# Shaping a minibinder for a DUF6036 domain-containing protein

The site on this DUF6036 domain-containing protein, from a Deltaproteobacteria bacterium, posed a problem of mixed chemistry. Aromatic rings lay among lysines and arginines, so a binder had to cover greasy surface while accommodating charges that are costly to strip of water.

Target sequence: MAHLPLNQSLMMEALARLDSLMESSARLIVGGGGAMVLAYDHPLATQDVDAFAAQGGLRMADLDQMAKVVAAEIDIEPDWLNSHFETFTGVLPDDYSSRLRTVYEGGHLQVDALGPEDLLIMKCFAGRDKDRPHARRLIHIADDLDIVDRHLSALVERRYAKAEQAADYFDDLRDDEGL

Starting minibinder, 64 residues: QYVILNQSLIKFLIKQAEKILKEGSKDVSKEDAEEMLEALKEAEKKGEELEVPLEMAEDMYAFN

Structure prediction before any mutation:
Amino acid sequence: MAHLPLNQSLMMEALARLDSLMESSARLIVGGGGAMVLAYDHPLATQDVDAFAAQGGLRMADLDQMAKVVAAEIDIEPDWLNSHFETFTGVLPDDYSSRLRTVYEGGHLQVDALGPEDLLIMKCFAGRDKDRPHARRLIHIADDLDIVDRHLSALVERRYAKAEQAADYFDDLRDDEGL
Amino acid sequence: QYVILNQSLIKFLIKQAEKILKEGSKDVSKEDAEEMLEALKEAEKKGEELEVPLEMAEDMYAFN
Repeated sequence: MAHLPLNQSLMMEALARLDSLMESSARLIVGGGGAMVLAYDHPLATQDVDAFAAQGGLRMADLDQMAKVVAAEIDIEPDWLNSHFETFTGVLPDDYSSRLRTVYEGGHLQVDALGPEDLLIMKCFAGRDKDRPHARRLIHIADDLDIVDRHLSALVERRYAKAEQAADYFDDLRDDEGL
Repeated sequence: QYVILNQSLIKFLIKQAEKILKEGSKDVSKEDAEEMLEALKEAEKKGEELEVPLEMAEDMYAFN
């Protein structure tokens, strides 16, 4: 059954309720549409908060039941909090943690969003036309596009899957935006 | 290149494969979606991880 898409207000409520159920600490790193909504004022509603857990605290599996309790309480998608994109984070630069932006901090839970450069790298790998508004927003708020360019070039040299497509997407986006 | 799918992503990709089979996708053929769906369901049933090509996982993950 389809539930209402998550806007920023509903995401913040869900995170606060999750925090209130926790007895131990966790730090989550959010990507995708959730990061756009929480950190970068994007008006797009999204289906989920896609995150992975930093080491040293509760893991995503430890949070799963509490997240489902929250979903039942406010009538949102049971899998609203998930770690789907974690499988794909191997494309990120090693130093992505230096660009994280905190979007929620409570008694037990801290949530950080990926920085604009890192989100843009992941959007380039997705390579989708429908994501172009997200990518356009990210390329204009990023502090250093050379981070993206150098990283994609390095992945192309390593012959990482889809890296050439990602680099082409990025170059096309730069040209379109005059950057 | 290959990636390892955890149970959470396996369950999500089952839904994506079923959606692709129903609606069609320009990036994933119906034959590929059927093969992936069979493998995903078997891994879900066994509670096991599944190793798949990175490009296939990305294309199925991204489908709307």

Structures and outcomes alike were computed rather than measured, with each change judged by how a structure prediction model rated the interface. Each variant was built on and compared with the best design so far, called the working design here.

## The binder's N-terminal region and third helix

The first variant, L5F, enlarged a leucine in the binder's first strand. The starting design had no reliable placement on the target, so none of its residues had assignable contacts. L5F underperformed in silico. Its placement was also uncertain, leaving no structural explanation.

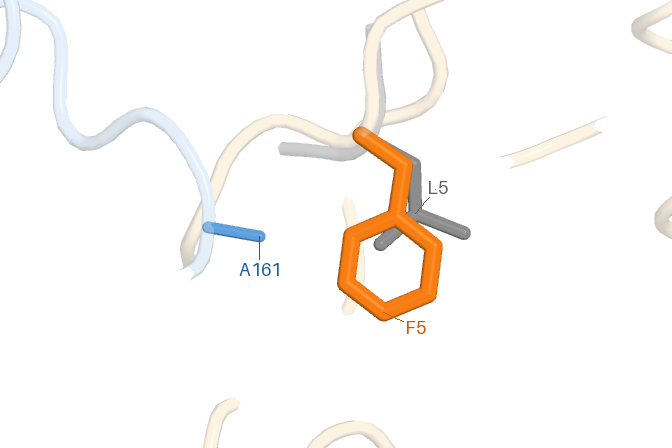
L5F near target A161, with the old binder laid onto the new pose; close-ups show the old side chain in gray, the new one in orange and target residues in blue. These views use one predicted model apiece and draw its polar contacts as dashes; the description keeps to bonds found in a majority of the models.

A57K put a long, positive side chain in place of an alanine in the binder's third helix. It was inferior by the score, with no dependable binding mode to show why.

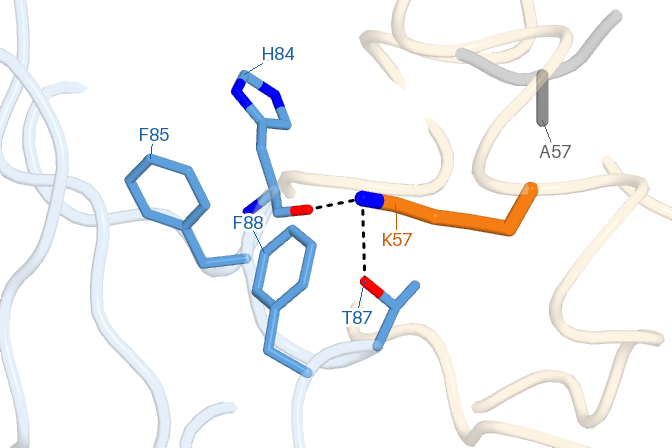
A57K with target H84, F85, T87 and F88.

Back in the strand, I4V shortened an isoleucine by one carbon. This was predicted to be neutral, and the docking remained unresolved.

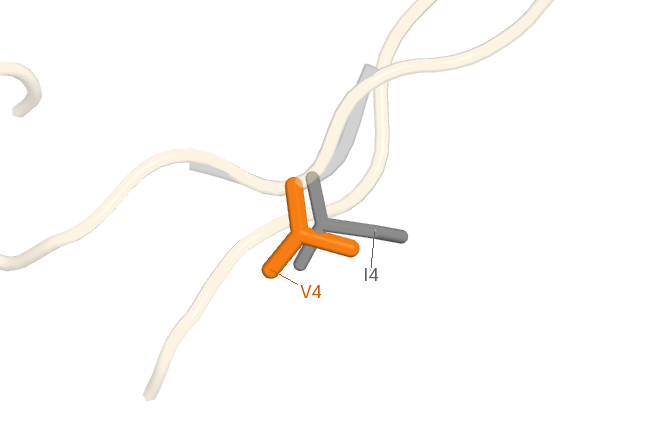
I4V, with no target residue close enough to draw.

F12S exchanged an aromatic ring in the binder's first helix for a small hydroxyl group. Predicted affinity hardly moved. With neither version reliably docked, that said little about the ring's value in a formed interface.

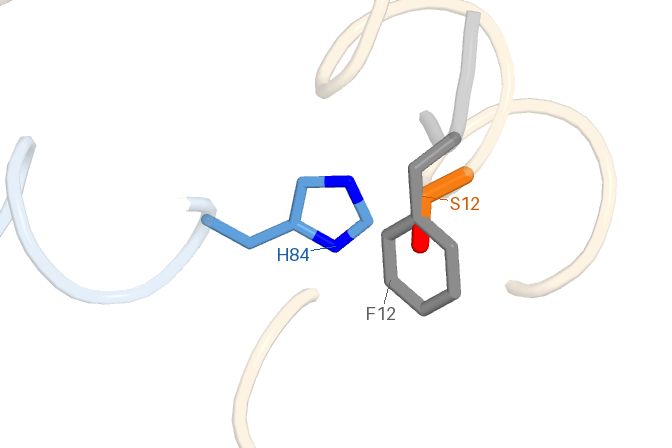
F12S with target H84.

At the binder's N-terminus, Q1L replaced a polar amide with a hydrocarbon. The change was predicted to be deleterious, and again there were no trustworthy contacts to interpret.

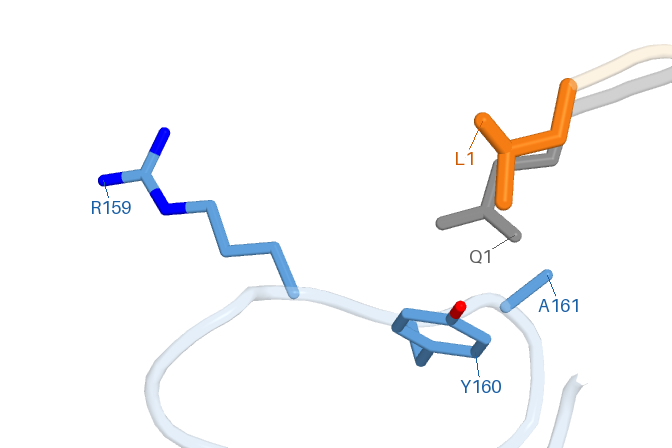
Q1L with target R159, Y160 and A161.

V3Q made a branched, nonpolar strand residue longer and polar. Predicted affinity fell, and the binder still had no settled position. Valine generally suits strands better than glutamine, which may have mattered.

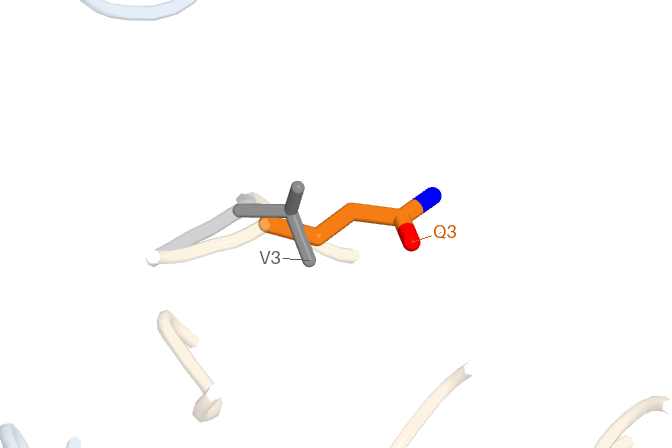
V3Q, with the old binder laid onto the new pose and no target residue close enough to draw.

D59S removed a negative charge from the third helix of the still unmodified starting design. This variant outperformed the start in silico and became the working design. The binder now had a credible placement, with S59 just grazing target K162. So light a contact did not explain the gain, although serine may have been cheaper than a carboxylate to partly dehydrate.

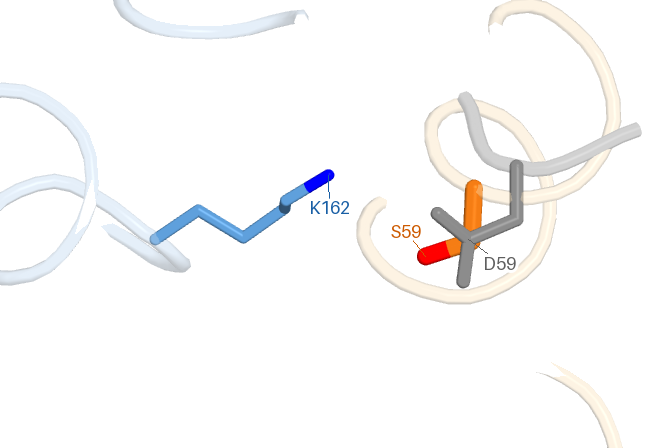
D59S with target K162.

## Around target A126, H84 and K162

Binder A62 rested against target A126 and made a backbone hydrogen bond to target R128. Enlarging it with A62F left the score about level, and the change was not kept. The ring reached target F88, M122, F125 and A126, but the binder shifted. Binder D27 gained a salt bridge to target K162, and binder E58 gained packing and a hydrogen bond with target Y160. Meanwhile, binder Q1 lost its contacts with target Y160 and A161, and binder L54 left target F88. The gains and losses plausibly cancelled.

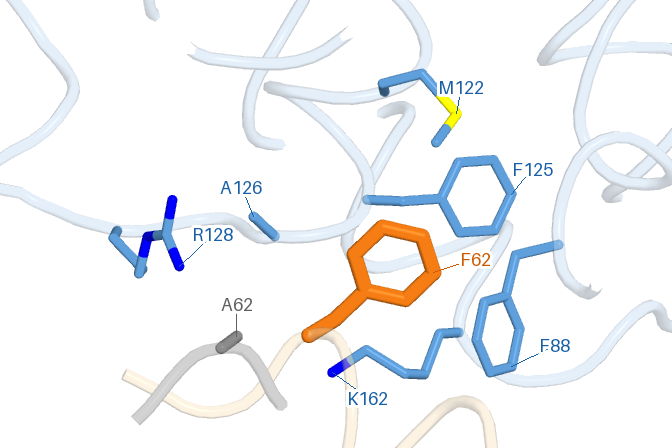
A62F with target F88, M122, F125, A126, R128 and K162.

Y61F deleted the hydroxyl from a binder tyrosine that hydrogen-bonded to target D50 and lay against target H84 and F88. It was predicted to destabilize the complex severely, and the binder could no longer be placed reliably. Since the ring was retained, the hydroxyl's bond to the target carboxylate was probably an important anchor.

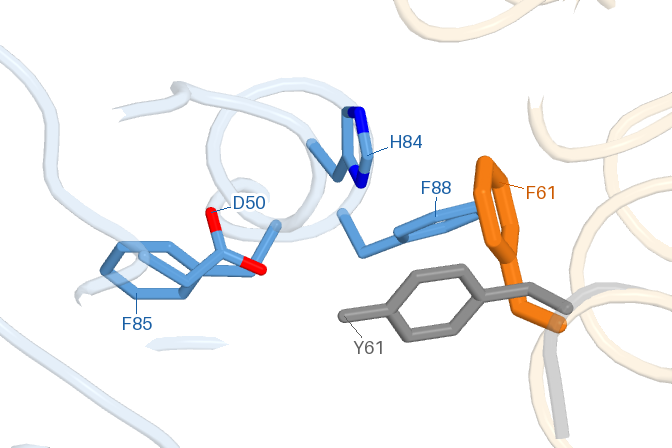
Y61F laid onto the earlier design's pose, with target D50, H84, F85 and F88.

S59Y installed a large ring where serine had only brushed target K162. The variant underperformed the working design in silico and lost its defined binding mode. There may have been too little room at this position.

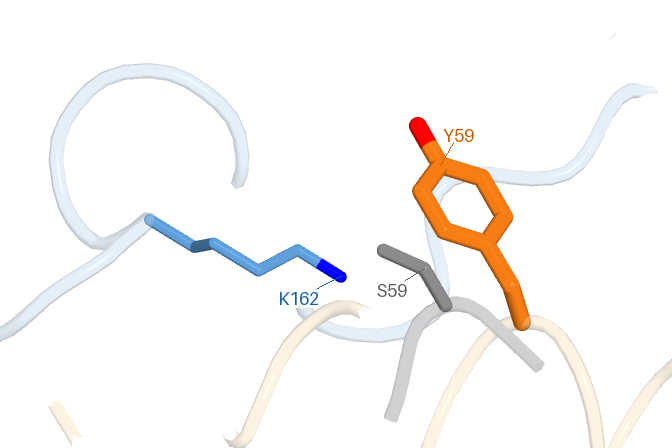
S59Y with target K162.

In the binder's first helix, S8A removed the hydroxyl from a serine that hydrogen-bonded to target H84 through both side chain and backbone. Predicted affinity rose, making D59S+S8A the working design. A8 made only glancing contact with the histidine, so the contacts did not account for the gain. Alanine's stronger preference for helices may have outweighed the lost bonds.

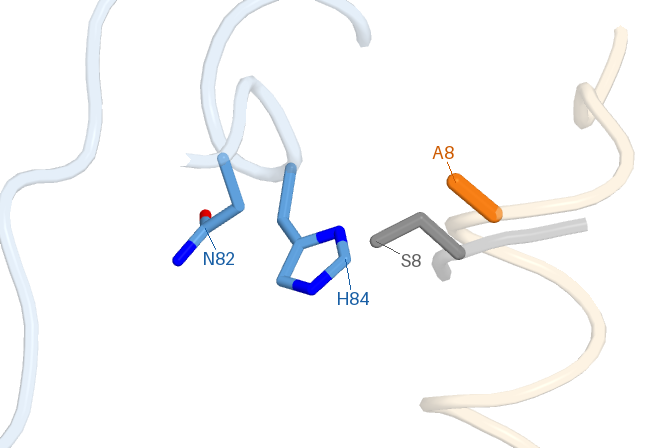
S8A with target N82 and H84.

A62F was then tried on this background, where the alanine still touched target A126 and bonded through its backbone to target R128. It was far inferior by the score. No dependable placement remained, suggesting that this version of the interface could not accommodate the ring, though the contacts did not reveal why.

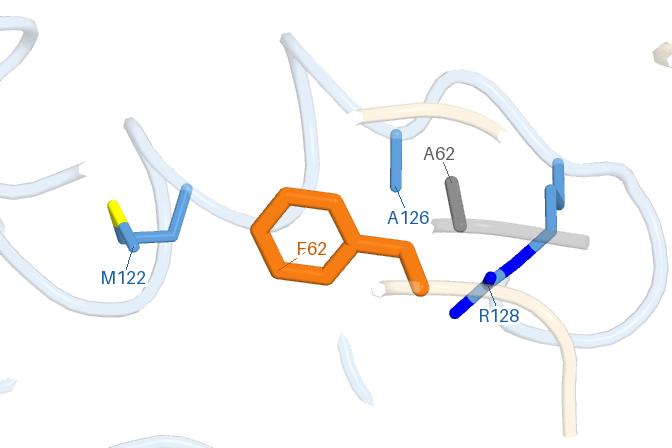
A62F with target M122, A126 and R128.

S59D restored the original aspartate in place of the serine skimming target K162. The reversal was predicted to be deleterious, even though D59 formed a salt bridge with that lysine. A surface ion pair often fails to repay the cost of dehydrating its partners, and that may have applied here.

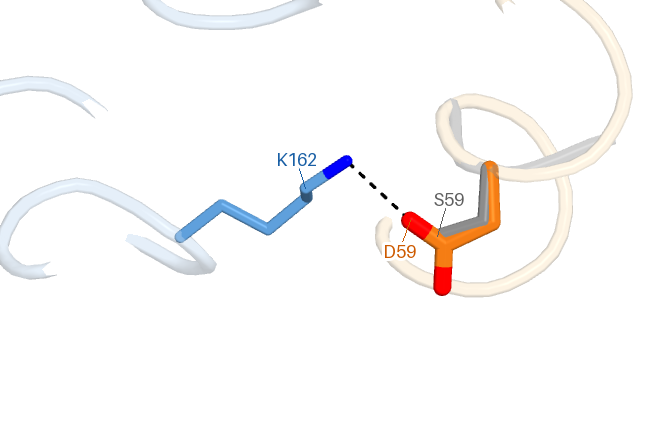
S59D with target K162.

## The surface around target T87, F88 and F125

L54R put a positive charge where the binder's leucine had packed against target F88 and Y160. Predicted affinity was essentially unchanged, so leucine stayed. The arginine gave up that packing and hydrogen-bonded to the backbone of target A161, apparently an even trade, while binder E58 lost contact with target K162.

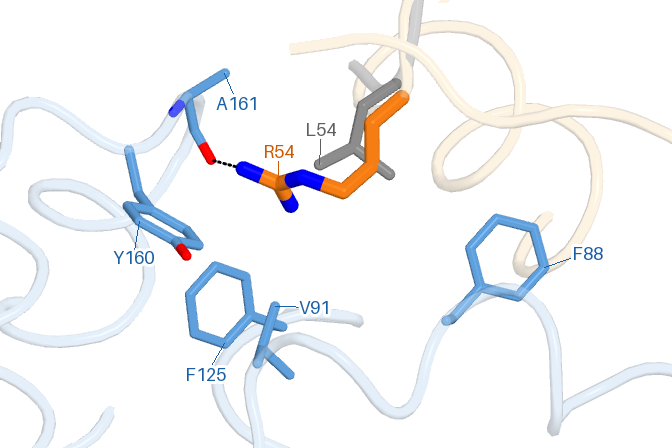
L54R with target F88, V91, F125, Y160 and A161.

V3A trimmed the strand valine that sat against target T87. Predicted affinity fell sharply, and the docking became uncertain. Together with V3Q, this suggested a need for a branched, nonpolar side chain, whether to cover the threonine or to support the binder's own strand.

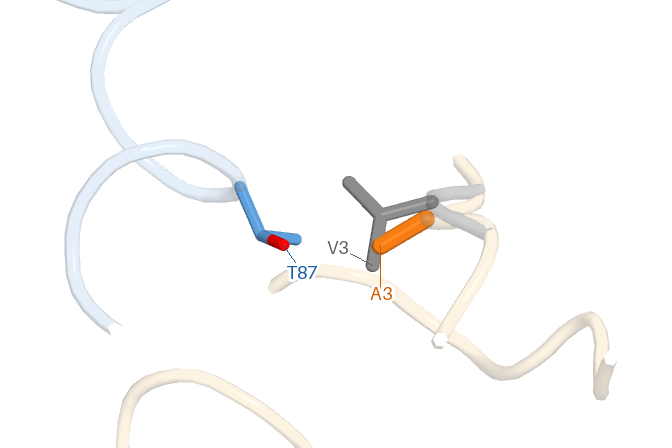
V3A laid onto the earlier design's pose, with target T87.

E58R reversed the charge of a binder glutamate that lay against target F88 and K162. The variant underperformed by a wide margin in silico and had no reliable placement. A bulky cation was probably a poor fit between a hydrophobic ring and a positive lysine.

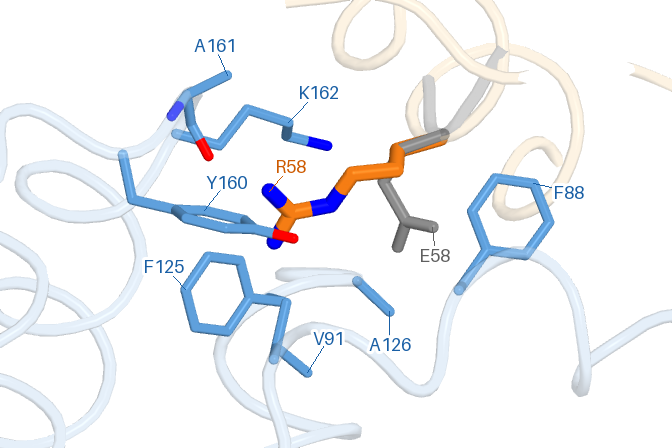
E58R laid onto the earlier design's pose, with target F88, F125, Y160, K162 and their neighbors.

E58M replaced the same glutamate, beside target F88 and K162, with a flexible, uncharged side chain. It was predicted to stabilize the complex greatly and joined the working design. M58 kept both contacts and added target F125 and A161. Elsewhere, binder Q1 gained a hydrogen bond to the backbone of target R159, and binder S59 gained one to target K162. Despite the nearby lysine, this position appeared to face a hydrophobic pocket that suited methionine better than either charge.

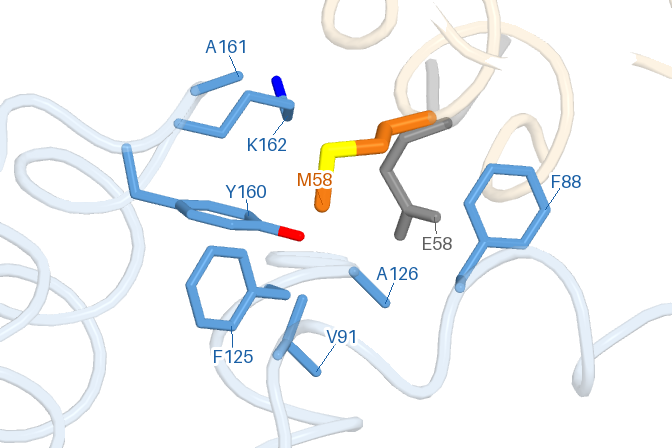
E58M with target F88, V91, F125, A126, Y160, A161 and K162.

With methionine in place, A62F again replaced the alanine that touched target A126 and bonded to target R128. This time it was predicted to be beneficial and was kept. F62 packed against target M122, F125 and A126 while preserving the backbone hydrogen bond to R128. Only E58M separated this variant from the previous A62F attempt, so the ring's value depended on position 58. One helical turn away, the methionine may have seated the helix so that both side chains could share target F125.

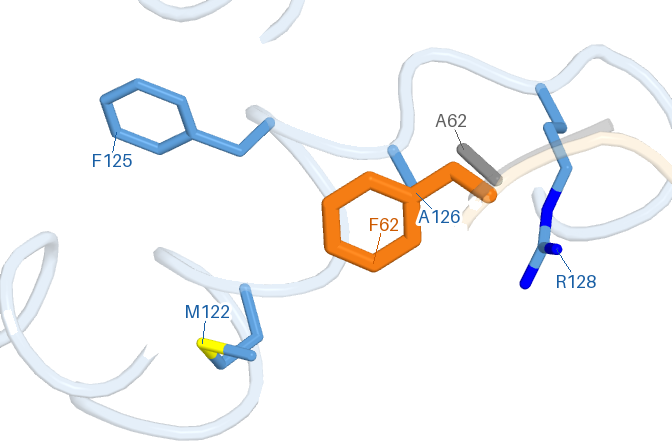
A62F with target M122, F125, A126 and R128.

## The interface as a whole

The best design overall was S8A+E58M+D59S+A62F. It was far superior to the start by the score, and its interface was predicted with confidence.

Final sequence: QYVILNQALIKFLIKQAEKILKEGSKDVSKEDAEEMLEALKEAEKKGEELEVPLEMAMSMYFFN

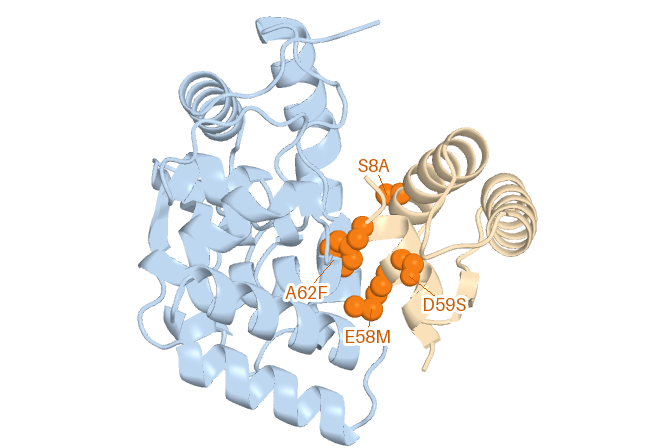
The whole final complex, with the target in pale blue, the binder in pale orange and side chains that differ from the start as orange spheres.

The predictions favored a largely hydrophobic face on the binder's third helix. Binder L54, A57, M58 and Y61 gathered around target F88, and binder F62 extended the patch across target M122, F125 and A126. Position 58 did best with a flexible, nonpolar side chain, and position 62 benefited from a ring only once that was present. Position 61 needed tyrosine's hydroxyl, which bonded to target D50, while position 54 tolerated arginine.

Around this core, the predictions favored valine at binder position 3 against target T87, alanine at position 8, and a small, neutral serine at position 59 beside target K162. Binder L9 and F12 covered target H84, and binder Q1 bonded to the backbone of the target's R159 to A161 loop, although the individual worth of these contacts was not established.

The changes to avoid were a charge at binder position 58, aspartate or a bulky ring at 59, loss of the hydroxyl at 61, and a smaller or polar residue at 3. For all its positive charges, this target was predicted to prefer nonpolar packing and a few well-placed hydrogen bonds over acidic side chains at binder positions 58 and 59.